The starting design is a 120-residue nanobody (VHH) modelled against a nuclear transport factor 2 family protein from Steroidobacter, possibly one domain of it. Every structure and binding effect described here comes from computation, not measurement.

Target sequence: MNTSILSRRHFLTSTASSSVAIGAAGAMGAMLMSPAHANSGKTTAGLSKNATPRQVSESYWRAEAERNVDKVGLHYHADAIFMPPGERLVGWDSIRKWYEATYRQFQSVRVDIVHEITNGPEASLEWKATLMDAAGKVITPIGVNIVRVEGGKFREVRAYFDSSILD

Starting nanobody: QVQLVETGGGLVQAGGSLRLSCAASGNDTNFYVMGWFRQAPGKQRELVAAILSDGFESYADSVKGRFTISRDNTKGSVYLQMNSLKPEDTAVYYCAASRGNPLLGPYAYWGRGTQVTVSS

Numbering runs sequentially along each chain, without an antibody scheme. The nanobody sits on target strands and an adjoining loop. In CDR2, A50 and S58 touch target M132, S58 hydrogen-bonds to target S108, L52 meets target V138, D54 forms a salt bridge with target R110, and F56 lies across target S108, R110 and T130. Framework L47 rests on target A135 and G136, while D61 pairs with target R67, close to the nanobody's like-charged K64. In CDR3, Y107 hydrogen-bonds to the backbone of target G136.

Each variant is built on the baseline, the best design so far, and compared with it.

## Variant 1

Q: What does A50V do at the start of CDR2?

A: It is strongly disfavored by the calculation. Alanine fits against target M132, whereas the valine variant has no reliable pose. The space probably cannot take two more methyl groups. The starting design remains the baseline.

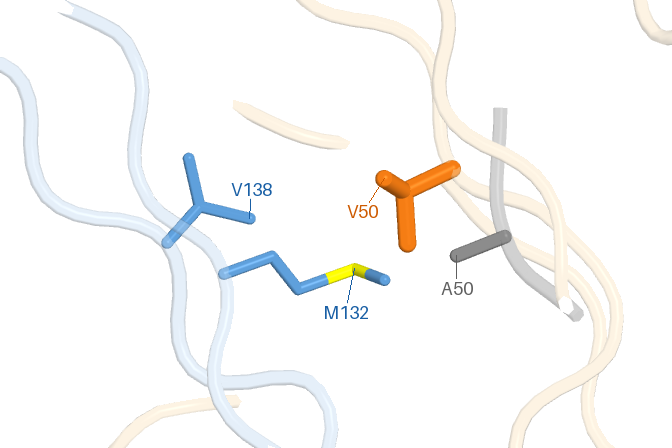
A50V near target M132 and V138, with the old side chain gray, the new one orange and target residues blue. Dashes in these pictures mark polar contacts in a single prediction; the description keeps to bonds found in a majority of the models.

## Variant 2

Q: How does Y32F+D54L fare, spanning CDR1 and CDR2?

A: The pair is predicted to bind far more weakly and is dropped. Y32 only grazes target V138 and T140, while D54 pairs with target R110. The variant cannot be placed confidently. Losing the salt bridge is a plausible cause, but the missing tyrosine hydroxyl could also matter.

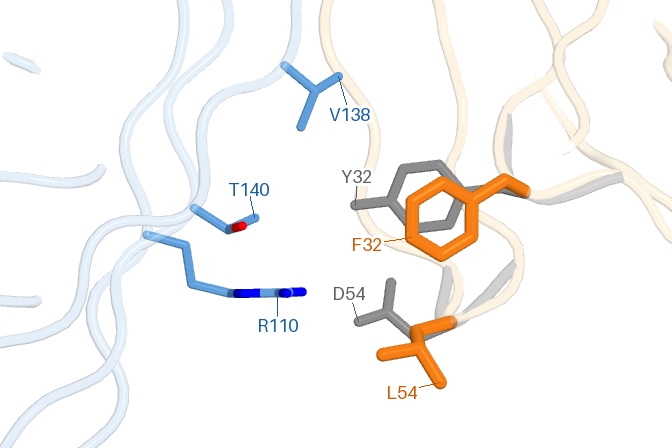
Y32F+D54L laid onto the earlier pose, with target R110, V138 and T140.

## Variant 3

Q: What follows from L103R in CDR3?

A: It is predicted to boost binding and becomes the baseline. Neither leucine nor arginine holds a steady target contact, so the contacts do not explain the gain. A charged side chain may simply suit an exposed position.

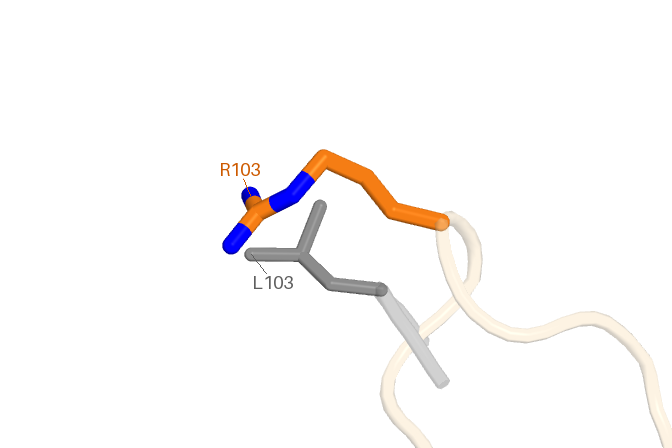
L103R, with no target residue close enough to be drawn.

## Variant 4

Q: What happens with F56H+Y59H in CDR2?

A: The calculation heavily disfavors it, and the baseline stands. F56 covers target S108, R110 and T130, whereas Y59 just brushes target Q107 and S108. With both histidines, no dependable pose emerges. A smaller, more polar ring at 56 may pack less well, though the two replacements are not separated.

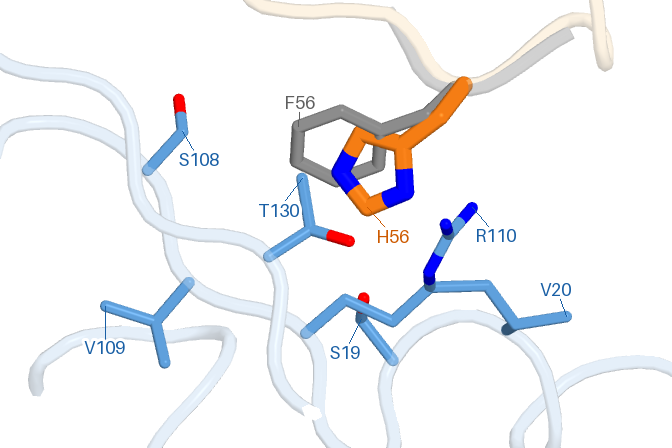
F56H laid onto the earlier pose, with target residues including S108, R110 and T130.

## Variant 5

Q: What is the effect of S58G in CDR2?

A: It is predicted to be harmless but no improvement, and is not kept. In this baseline, serine hydrogen-bonds to target Q107 and S108 and touches target M132. Glycine retains only glancing contact, and A50 also loses target M132. These interactions apparently contribute little overall.

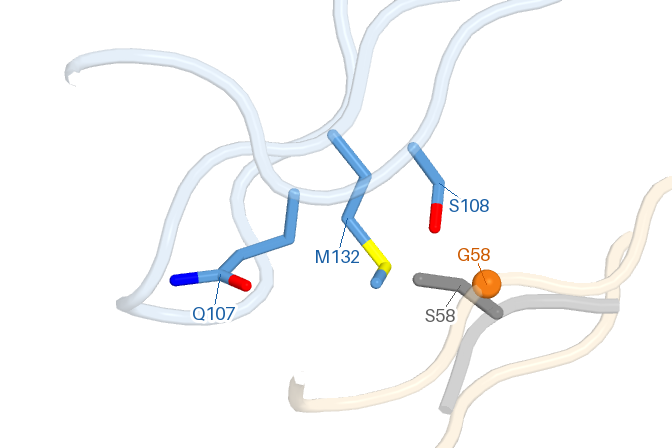
S58G beside target Q107, S108 and M132.

## Variant 6

Q: How does the design respond to L52M in CDR2?

A: Predicted binding diminishes sharply, so leucine stays. L52 rests against target V138, but the methionine variant finds no convincing pose. Both residues are hydrophobic, which suggests that leucine's shorter, branched shape matters, either for the contact or for supporting the loop.

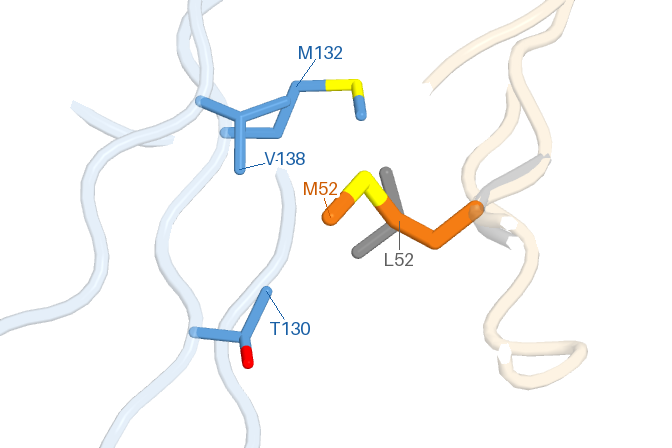
L52M laid onto the earlier pose, with target T130, M132 and V138.

## Variant 7

Q: What does G100K+N101R bring to CDR3?

A: This variant is predicted to bind more tightly and becomes the baseline. Neither original residue holds a steady contact, nor does K100. R101, however, lies against target V138 and hydrogen-bonds to its backbone, as a long side chain with a hydrogen-donating tip can.

Nearby, P102 gains packing and a backbone-to-backbone hydrogen bond with target V138, and F56 reaches target V109. L52 loses target V138, and P106 loses target K137. The loop seems to settle differently, although neither replacement can be credited alone.

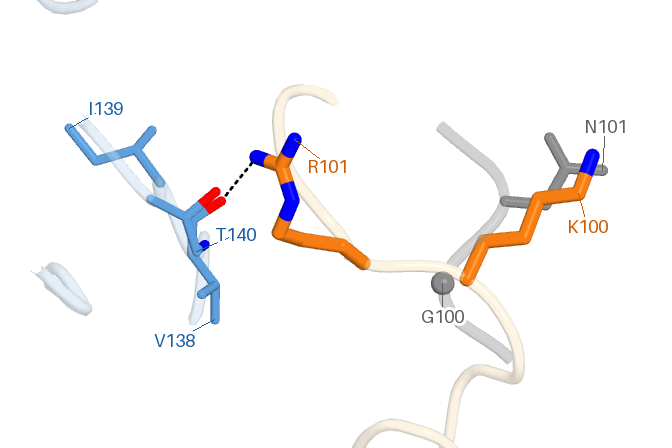
G100K+N101R near target V138, I139 and T140, with the old binder laid onto the new pose.

## Variant 8

Q: Where does P102Q in CDR3 lead?

A: It is predicted to be very harmful and is discarded. Proline packs and hydrogen-bonds at target V138, which glutamine scarcely reaches. R101 loses its hold on that residue too. Proline's ring probably shapes the loop so that both positions can engage.

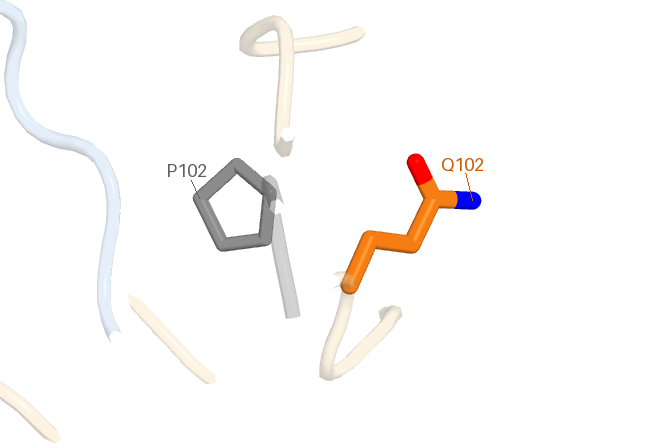
P102Q, with the old binder laid onto the new pose and no target residue close enough to be drawn.

## Variant 9

Q: What comes of L104I in CDR3?

A: Predicted binding is essentially unchanged, and the baseline stays. Both residues hydrogen-bond to target K137 through their own backbone, an interaction that need not depend on side-chain branching.

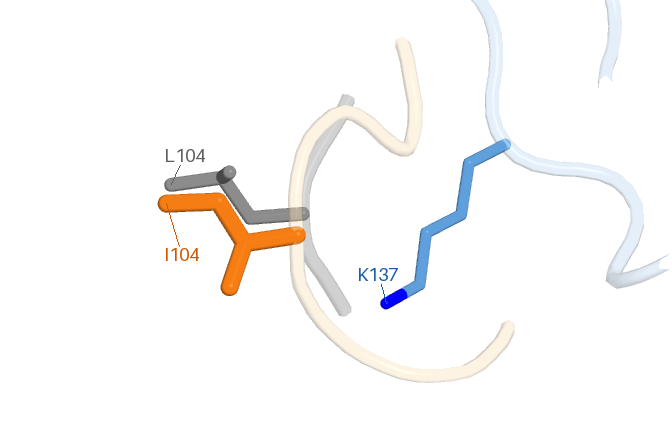
L104I beside target K137.

## Variant 10

Q: How does Y107E fare later in CDR3?

A: It is predicted to diminish binding, so tyrosine is retained. Y107 lies against target G136 and hydrogen-bonds to its backbone, while glutamate makes no lasting contact. R101 loses target V138 and F56 loses target V109, although L52 regains target V138. The ring likely provides a flat surface against the glycine and helps position the loop.

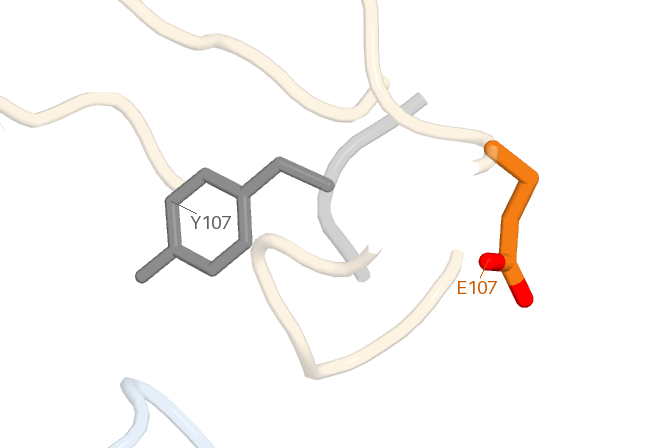
Y107E, with the old binder laid onto the new pose and no target residue close enough to be drawn.

## Variant 11

Q: What does S58F do in CDR2?

A: It is strongly disfavored by the calculation and is left behind. Serine fits beside target Q107, S108 and M132, but phenylalanine yields no trustworthy pose. Because glycine is tolerated here, crowding is a likelier explanation than lost hydrogen bonds.

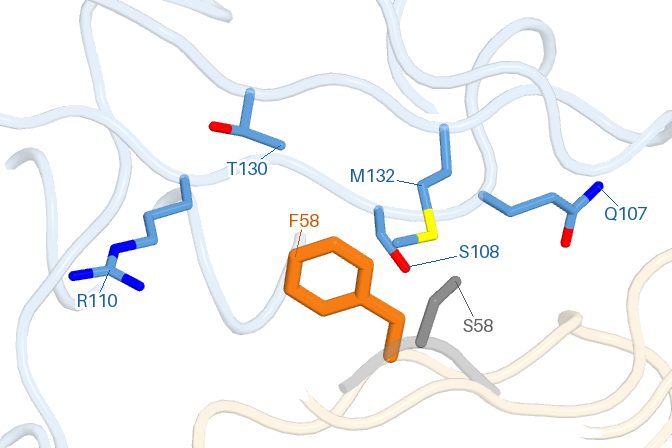
S58F among target Q107, S108, R110, T130 and M132.

## Variant 12

Q: What is the result of P102G+R103L in CDR3?

A: The pair is predicted to bind much more weakly, leaving the baseline in place. P102 engages target V138, while R103 only skims target K137, V138, I139 and I165. The variant has no settled pose. Glycine may loosen the loop, but undoing the earlier favorable L103R could also contribute.

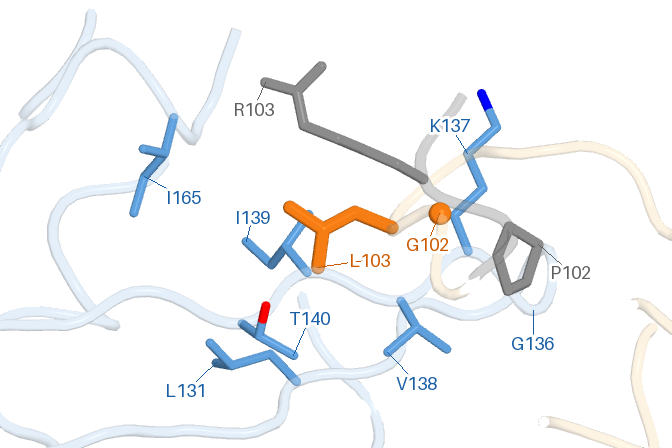
P102G+R103L laid onto the earlier pose, with target residues including K137, V138, I139 and I165.

## Variant 13

Q: How does L104K play out in CDR3?

A: It is predicted to be helpful and becomes the baseline. Leucine's backbone hydrogen bond to target K137 gives way to a marginal contact, so the contacts do not account for the improvement. Lysine may suit a solvent-facing position better than leucine or isoleucine.

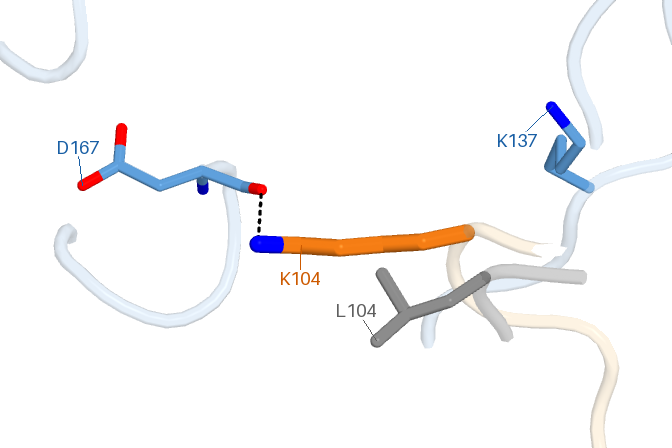
L104K near target K137 and D167.

## Variant 14

Q: What changes with G105A+P106T in CDR3?

A: The calculation is about neutral, and the pair is not adopted. Both original residues lightly touch target K137. A105 now packs against target A135 and K137, T106 has no steady contact, and framework L47 gains target M132. Extra contacts do not necessarily improve predicted binding.

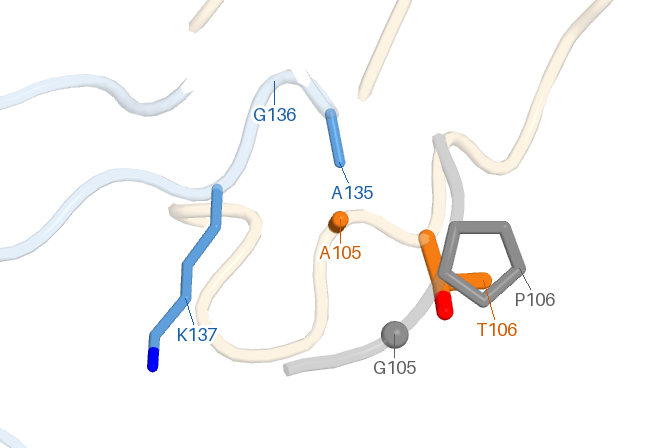
G105A+P106T near target A135, G136 and K137, with the old binder laid onto the new pose.

## Variant 15

Q: What happens with P102S in CDR3?

A: Predicted binding falls steeply, so proline stays. Serine keeps none of proline's contacts with target V138, and R101 lets go as well, although P106 gains target K137. Small serine and larger glutamine behave alike, pointing to proline's backbone constraint more than its size.

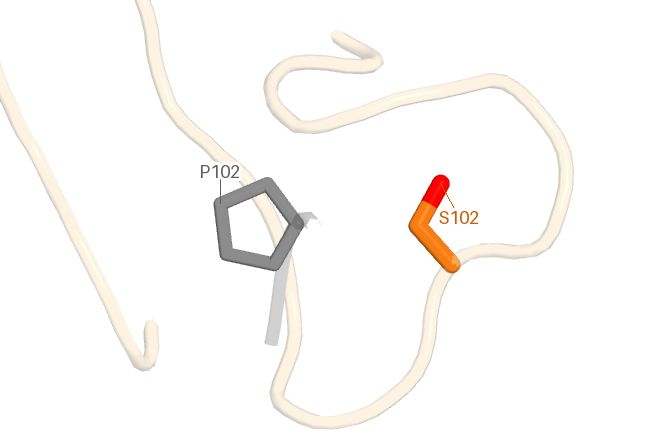
P102S, with the old binder laid onto the new pose and no target residue close enough to be drawn.

## Variant 16

Q: How does F56D fare in CDR2?

A: It is predicted to be severely harmful and is not kept. Phenylalanine spans target S108, V109, R110 and T130, while the aspartate variant cannot be docked with confidence. Although target R110 is positive, this patch seems to need broad nonpolar coverage more than another negative charge, consistent with the histidine variant.

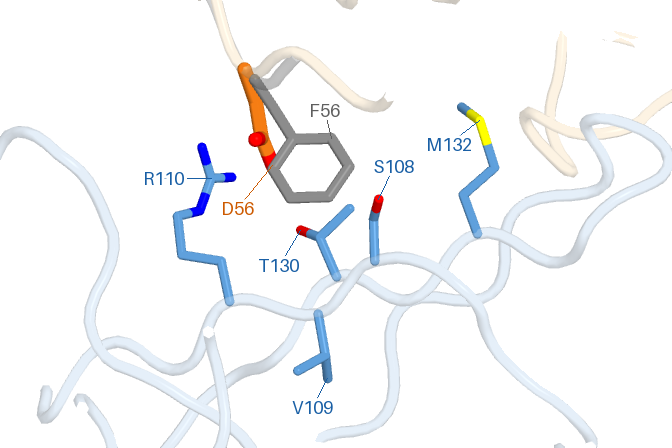
F56D laid onto the earlier pose, with target S108, V109, R110, T130 and M132.

## What the target favors

The best design is variant 13, carrying G100K+N101R+L103R+L104K. It is predicted to bind far more tightly than the start, with moderate confidence in the modelled interface.

Final nanobody: QVQLVETGGGLVQAGGSLRLSCAASGNDTNFYVMGWFRQAPGKQRELVAAILSDGFESYADSVKGRFTISRDNTKGSVYLQMNSLKPEDTAVYYCAASRKRPRKGPYAYWGRGTQVTVSS

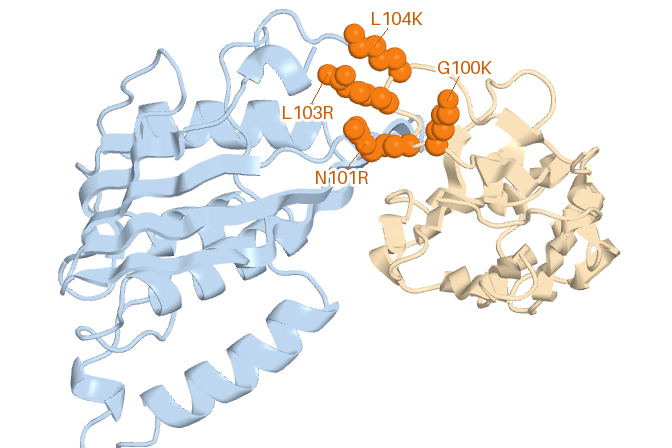
The final complex, with the target pale blue, the nanobody pale orange and the changed side chains as orange spheres.

In CDR2, the predictions favor phenylalanine at 56 over target S108–R110 and T130, small residues at 50 and 58 beside target M132, and leucine at 52. The salt bridges from D54 to target R110 and from D61 to target R67 persist, though neither is tested alone.

In CDR3, they favor R101 and a rigid P102 at target V138, with Y107 against the backbone of target G136. Basic residues are preferred to leucine at 103 and 104, for reasons the contacts leave open.

They argue against added bulk at 50 or 58, methionine at 52, an acidic residue at 56 or 107, and replacing proline at 102.